A proline at the start of a helix, with a tyrosine right after it, is the landmark of this site on a RelE/ParE family toxin from a Deltaproteobacteria bacterium. The binder is a nanobody. All structures and binding effects here are computed, with none measured.

Target sequence: MSYCIQVHPEAGILLRTLAPYAVLRLGRALADLADTIGTASEGGVHDLRIDDCVVRFVVDHARRMLEVIHVEQREPLADPMYGLGSSR

Starting nanobody: QVQLQESGGGLVQAGGSLRLSCAASGRTFSLFIMGWFRQAPGKEREFVTAINLSSGSTNYADSVKGRFTISRDNAKNTAYLQMNSLKPEDTAVYYCAGFSLSTKTFGEMFQYWGQGTQVTVSS

The predicted pose of the binder on its target:
Amino acid sequence: MSYCIQVHPEAGILLRTLAPYAVLRLGRALADLADTIGTASEGGVHDLRIDDCVVRFVVDHARRMLEVIHVEQREPLADPMYGLGSSR
Amino acid sequence: QVQLQESGGGLVQAGGSLRLSCAASGRTFSLFIMGWFRQAPGKEREFVTAINLSSGSTNYADSVKGRFTISRDNAKNTAYLQMNSLKPEDTAVYYCAGFSLSTKTFGEMFQYWGQGTQVTVSS
């Protein structure tokens, strides 16, 4: 029995901005995990890394869910940018 | 639910062309990615190409760049794969894939697969 994949709002917004191949590869990997995860697998927070994308998800065995809570297409750039009037 | 149906596979000589179609039906309003994967005997399924149905943004595997073209007809909920300059290495079952994410506060994510269509490229 596979787990349901639910996407938190912020992660959904980020998913819609990814390159299409990244979305499909992430979706395939998450679907495979959902099909293979059983109650013997460790619950809690996990990261899935595919190419330059990282997906953070929570395994919730009680609800039989994979909850996608964060998506990052590549390493975040540091936000102390030098700019006019900007404190960063 | 979304159903995906591939068509257009077949036998073709090396150097030839084929065009695959993938028609989506059902609850397609949240479908925003369509694409193609392929699987040769004894190998893992590999990415070929995909398109974002909203933006038109596309991606291609390096092995098919310049030879394959993905396109879409949003009115028909159909994606097309034009395959040119085919090589024996392109022989595989080609699977259409779709990705949907509902627009509710917590989106439900689904990935859909067609049943596959065989492409055989003879040398």

Numbering runs sequentially along each chain. The nanobody's CDR1, CDR2 and framework cover the target's Pro20, Tyr21, Val23 and Leu24, while CDR3 pairs backbone to backbone with the target's strand at Ile5 and Val7. Mutations are always in the nanobody.

## Variant 1

Glutamate in place of Ile33, methionine in place of Phe106 and tyrosine in place of Gly107 are expected to reduce affinity. No reliable pose emerges. Ile33 lies against the target's Pro20, Val23 and Leu24, plausibly a poor home for a charge, but the other mutations could also disturb the strand pairing.

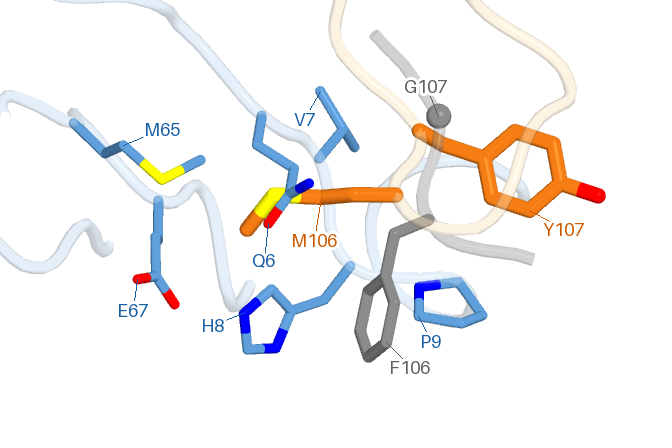
Tyrosine in place of Gly107 and methionine in place of Phe106, overlaid on the earlier pose near target Gln6 to Pro9, with old side chains gray, new ones orange and the target blue. Dashes in these pictures mark polar contacts in a single prediction; a bond that most other predictions lack is treated as absent in the text.

## Variant 2

Phenylalanine in place of Ile33 and tyrosine in place of Glu108 make a poorer predicted binder. The placement is again uncertain. Glu108 only grazes the target's Ile5, so crowding at the more closely packed position 33 is one possible cause.

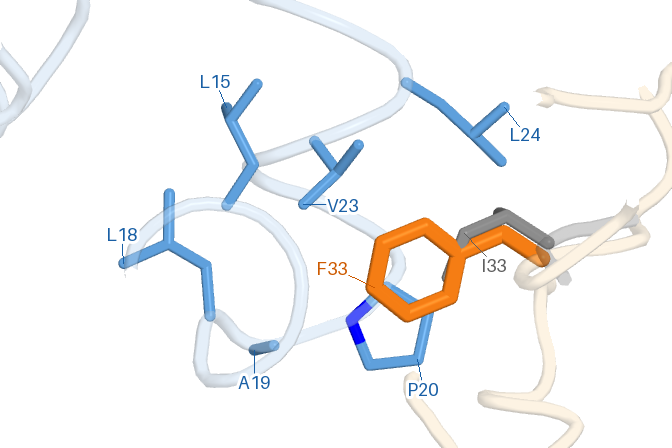
Phenylalanine in place of Ile33, near target Pro20, Val23 and Leu24.

## Variant 3

With arginine in place of Ser57, valine in place of Phe99 and isoleucine in place of Phe106, predicted affinity rises sharply. Ser57 hardly reached the target; the longer arginine hydrogen-bonds to the backbone of its Thr17 and packs against Ala19 and Pro20. Val99 trades the target's Gly27 for Leu24, and Ile106 keeps Gln6 and His8 but releases Pro9. The credit cannot be divided, and all three carry forward as the running best.

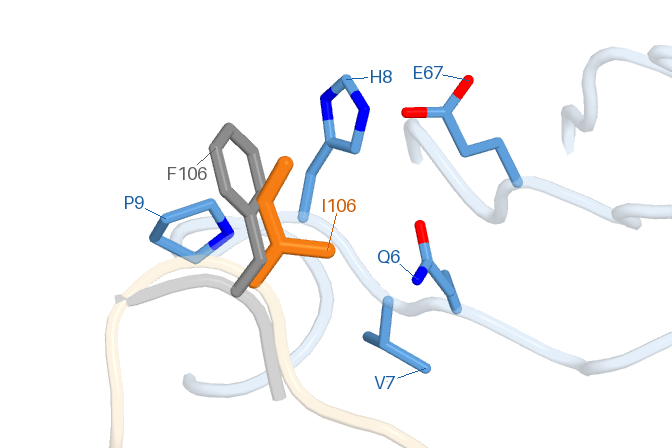
Isoleucine in place of Phe106, beside target Gln6, His8 and Pro9.

## Variant 4

Methionine in place of Ile33, methionine in place of Ala50 and leucine in place of Asn52 bring a large predicted loss. No dependable pose remains. Leucine cannot replace the side-chain hydrogen bonding of Asn52, which reached the backbone of the target's Arg16, and Met50 may crowd its Pro20.

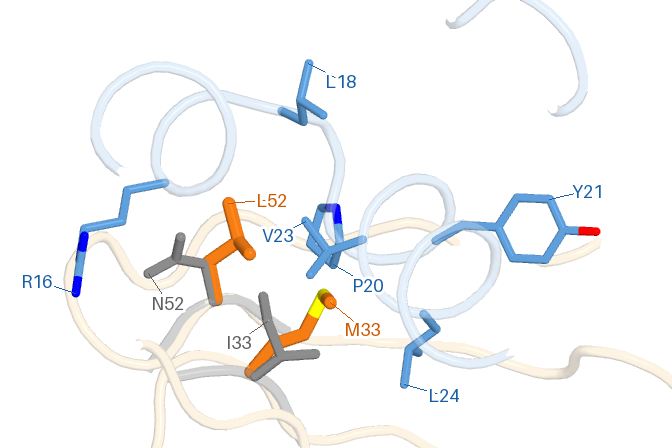
Methionine in place of Ile33 and leucine in place of Asn52, overlaid on the earlier pose near target Arg16, Pro20 and Leu24.

## Variant 5

Given serine in place of Thr58, threonine in place of Asn59 and proline in place of Gln111, the nanobody is less likely to bind, by the model. Ser58 stays peripheral and Thr59 preserves the contacts with the target's Tyr21. Pro111 finds some packing but loses glutamine's hydrogen bonds to the backbone of target Leu24 and Arg28, a possible cost.

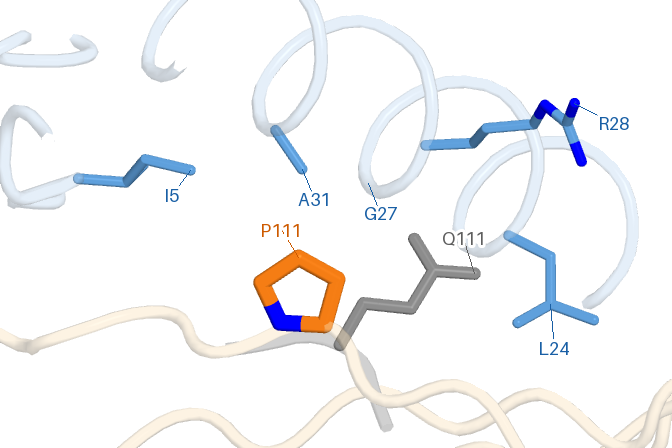
Proline in place of Gln111, among target Ile5, Gly27 and Ala31.

## Variant 6

Predicted affinity falls steeply with aspartate in place of Leu101, tryptophan in place of Thr103 and tyrosine in place of Met109. The complex cannot be modelled with confidence. Leu101 and Met109 both cover the target's Val7, and a charge and a bulky ring probably suit that nonpolar surface badly.

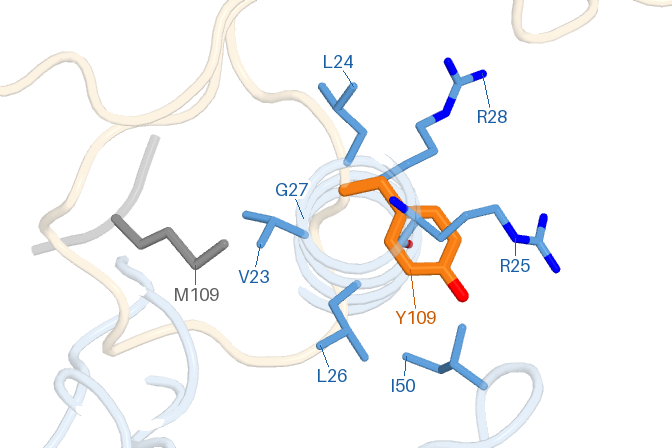
Tyrosine in place of Met109, overlaid on the earlier pose near target Val23, Leu24 and Gly27.

## Variant 7

Valine in place of Ile33 and tryptophan in place of Leu101 give a much poorer predicted binder. Val33 keeps isoleucine's partners. Trp101 reaches the target's Leu15 and Val23 but loses both the packing and the backbone hydrogen bond with its Arg16, suggesting that this connection matters more than extra hydrophobic contact.

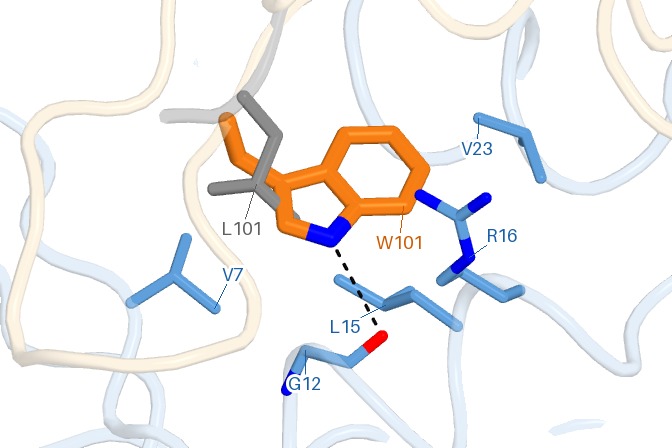
Tryptophan in place of Leu101, among target Val7, Leu15, Arg16 and Val23.

## Variant 8

Valine in place of Ala50 and lysine in place of Gln111 are expected to reduce affinity greatly. With no trustworthy pose, the reasons are tentative: valine adds bulk against the target's Pro20, and lysine brings a positive charge toward its Arg28.

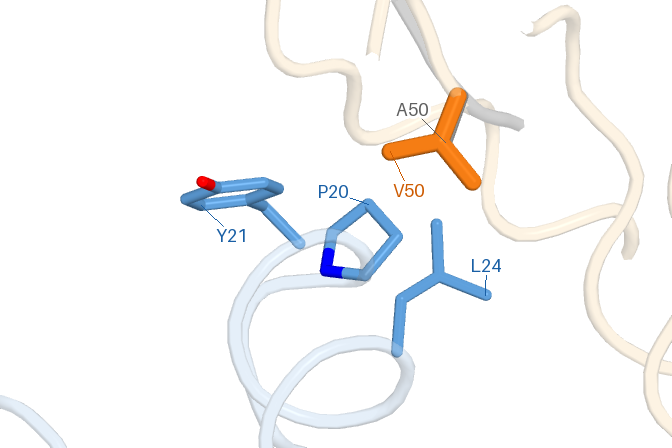
Valine in place of Ala50, near target Pro20, Tyr21 and Leu24.

## Variant 9

A large predicted loss follows from leucine in place of Ala50 and tyrosine in place of Thr103. The model settles on no pose. Thr103 only brushes the target's Arg16, whereas Ala50 sits directly on its Pro20, so lack of room at 50 is the likelier explanation.

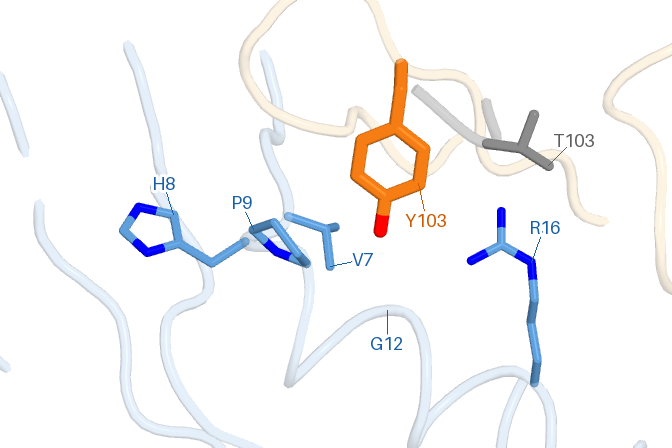
Tyrosine in place of Thr103, overlaid on the earlier pose near target Pro9, Gly12 and Arg16.

## Variant 10

Alanine in place of Arg57, aspartate in place of Ser102 and tyrosine in place of Met109 leave the nanobody far less likely to bind, by the model. Ala57 loses the hydrogen bond to the target's Thr17. Asp102 loses serine's backbone bond to target Arg16 and forms no lasting salt bridge. Tyr109 keeps the strand pairing but no longer packs on target Ile5 and Val7. Any of these could contribute.

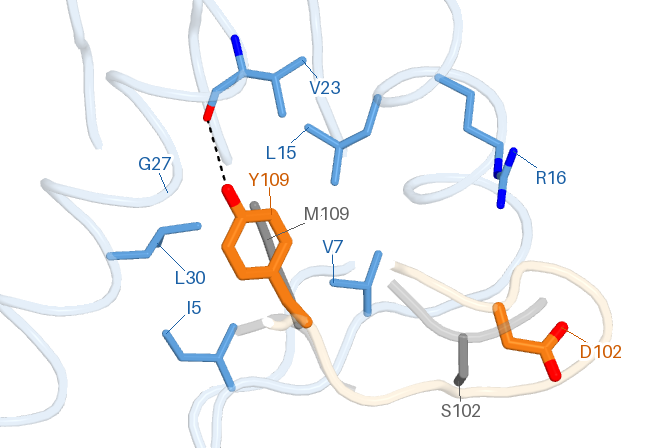
Tyrosine in place of Met109 and aspartate in place of Ser102, with target Ile5, Val7, Arg16 and Gly27.

## Variant 11

With alanine in place of Asn59 and methionine in place of Ile106, predicted affinity falls. Alanine gives up the hydrogen bond and close packing with the target's Tyr21, while methionine retains its His8 but loses Gln6. Both edges of the interface thin out.

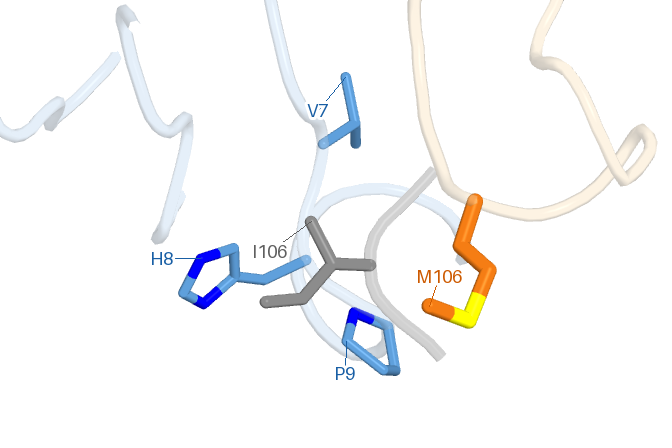
Methionine in place of Ile106 near target His8, with the old binder overlaid on the new pose.

## Variant 12

Isoleucine in place of Asn52 and phenylalanine in place of Gln111 are expected to enhance affinity. Both exchange hydrogen bonds for packing: Ile52 meets the target's Pro20, and Phe111 spreads over its Leu24, Gly27, Arg28 and Ala31. Glycine's lack of a side chain probably leaves room for the ring. Framework residues Phe37 and Arg45 also gain contacts with target Arg28, though Arg57 loses its bond to target Thr17. Both mutations join the running best.

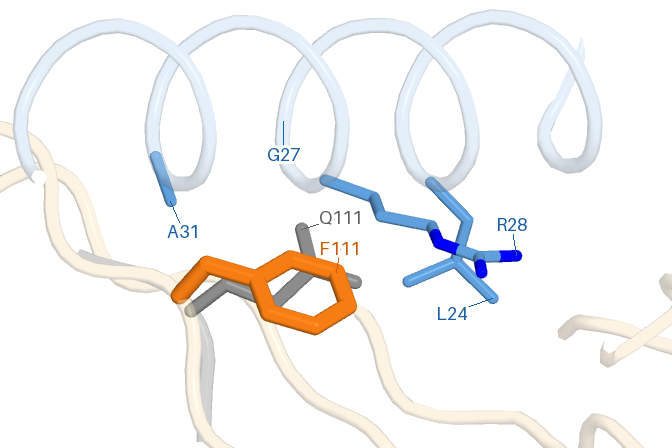
Phenylalanine in place of Gln111, against target Leu24, Gly27, Arg28 and Ala31.

## Variant 13

Aspartate in place of Gly98 and glutamine in place of Thr103 produce a predicted loss. Before and after, these positions only skim the target's Leu24 and Arg16, respectively, so the contacts do not explain it.

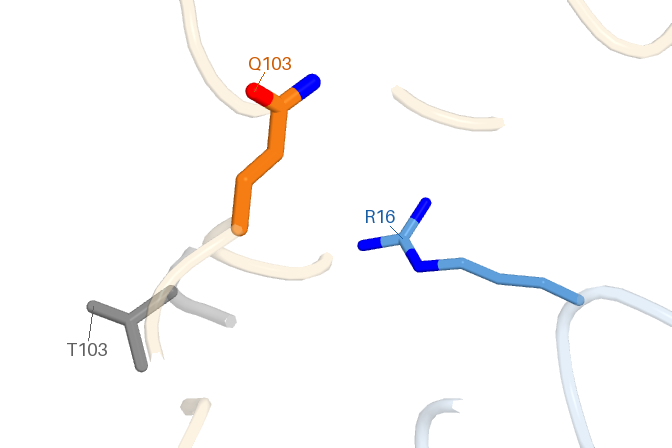
Glutamine in place of Thr103, near target Arg16.

## Variant 14

Arginine in place of Thr58 and tryptophan in place of Leu101 make a far poorer predicted binder. The nanobody shifts, and Arg58 finds no stable partner. Trp101 still touches the target's Arg16 but loses the backbone bond to it, as in variant 7, along with the packing on Val7. The ring seems too large here.

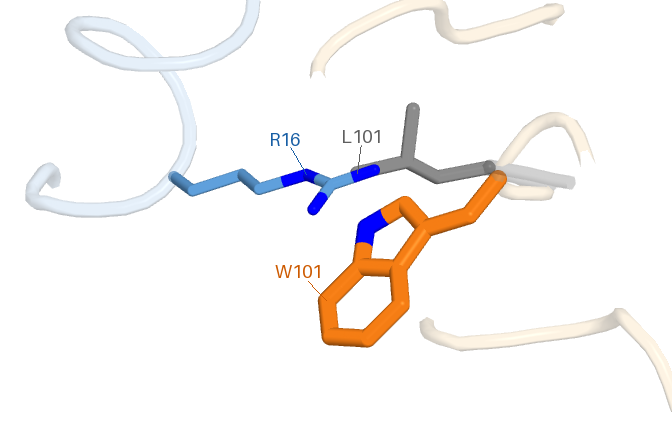
Tryptophan in place of Leu101 beside target Arg16, with the old binder overlaid on the new pose.

## Variant 15

Alanine in place of Ile33 and leucine in place of Met109 yield a better predicted binder. Leu109 keeps the backbone bond to the target's Ile5 and the packing on Ile5 and Val7. Ala33 largely withdraws from the target's helix, while the nanobody's Val99 regains target Val23. Relief of crowding is possible, but the contacts give no clear cause. Both mutations enter the running best.

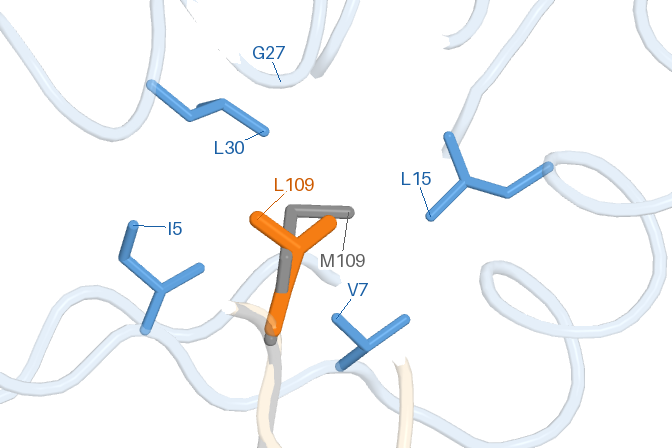
Leucine in place of Met109, beside target Ile5 and Val7.

## Variant 16

Lysine in place of Asn59 and phenylalanine in place of Leu109 lower predicted affinity. Phe109 extends to the target's Leu15, Gly27 and Leu30, yet Lys59 loses the hydrogen bond to its Tyr21, and Arg57 loses one to its Leu18. The added packing apparently does not compensate.

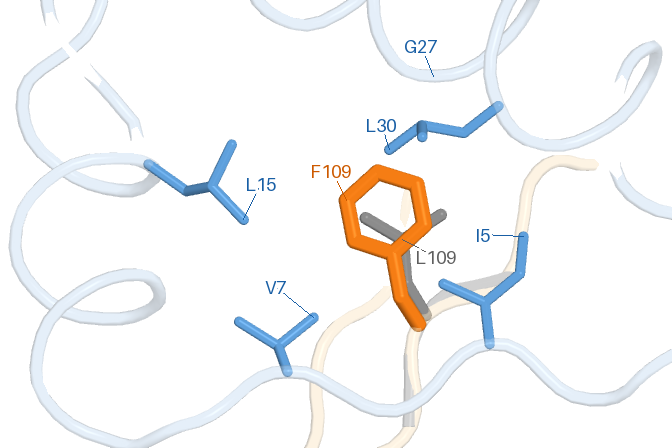
Phenylalanine in place of Leu109, among target Ile5, Val7, Leu15, Gly27 and Leu30.

## Variant 17

With serine in place of Gly35 and arginine in place of Gly107, binding is less likely, by the model. Ser35 now packs on the target's Leu24, and Arg107 adds its Pro9 while keeping the strand pairing. However, the nanobody's Leu101 lets go of target Arg16, perhaps because replacing a glycine reshapes CDR3.

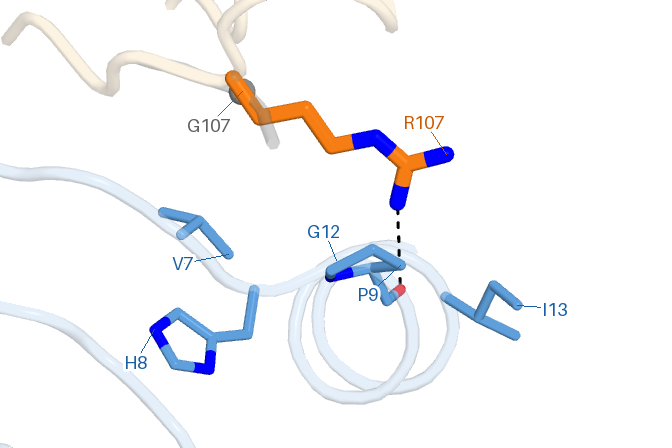
Arginine in place of Gly107, near target Val7 and Pro9.

## Variant 18

Leucine in place of Phe32 and methionine in place of Ile51 leave predicted affinity essentially unchanged. Leu32 covers the target's Arg16 and Val23 as phenylalanine did, suggesting that a ring is unnecessary, and Met51 stays marginal. Neither is kept.

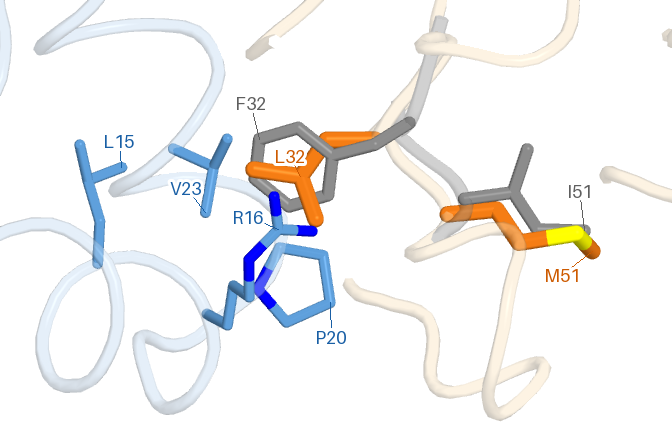
Leucine in place of Phe32 and methionine in place of Ile51, near target Arg16, Pro20 and Val23.

## Variant 19

Isoleucine in place of Ala33 and tryptophan in place of Ala50 cause a large predicted loss. No convincing pose is found. Earlier designs accommodate Ile33, so suspicion falls on tryptophan, wedged where alanine meets the target's Pro20 and Leu24.

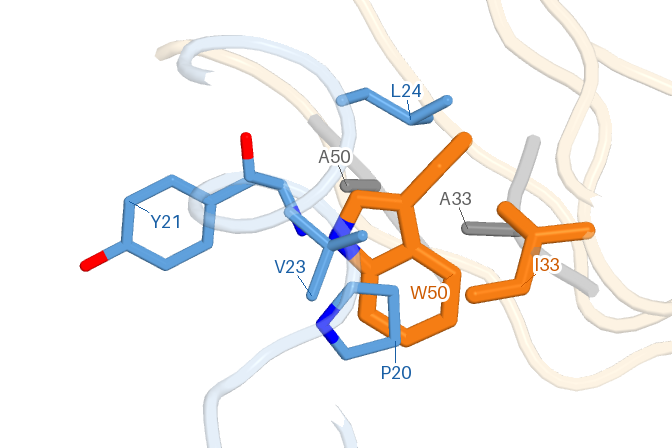
Tryptophan in place of Ala50 and isoleucine in place of Ala33, near target Pro20, Tyr21 and Leu24.

## What the target wants

The overall best is variant 15, a far better predicted binder than the start, with a confidently modelled interface. It carries Ala33, Ile52, Arg57, Val99, Ile106, Leu109 and Phe111.

Final sequence: QVQLQESGGGLVQAGGSLRLSCAASGRTFSLFAMGWFRQAPGKEREFVTAIILSSGRTNYADSVKGRFTISRDNAKNTAYLQMNSLKPEDTAVYYCAGVSLSTKTIGELFFYWGQGTQVTVSS

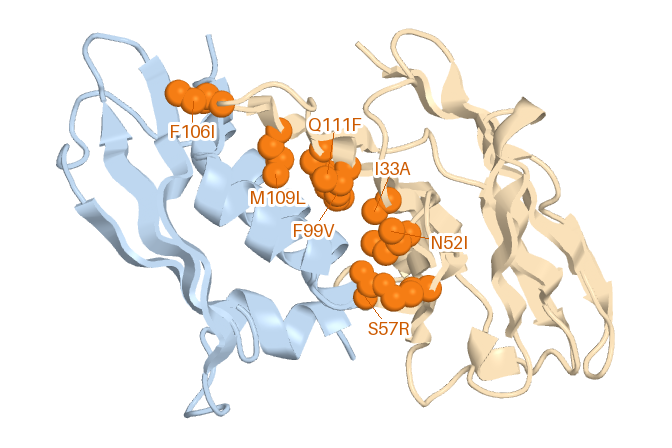
The final complex, with the target pale blue, the nanobody pale orange and the changed side chains as orange spheres.

The predictions favor compact nonpolar side chains at nanobody positions 33, 50, 52 and 99 over the target's Pro20, Val23 and Leu24, and a flat ring at 111 over its Gly27. They favor Arg57 and Asn59 as hydrogen-bond partners for the target's backbone around Pro20. In CDR3, they favor Leu101 and Ser102 holding target Arg16, with Ile106, Gly107 and Leu109 along the strand from target Ile5 to Val7.

Because mutations came in groups, the warnings are inferences: avoid enlarging Ala50, putting rings at 101 or 109, or placing charges against the nonpolar patch. Extra contact tends to bring a predicted loss when it costs the backbone bond from position 101 to the target's Arg16.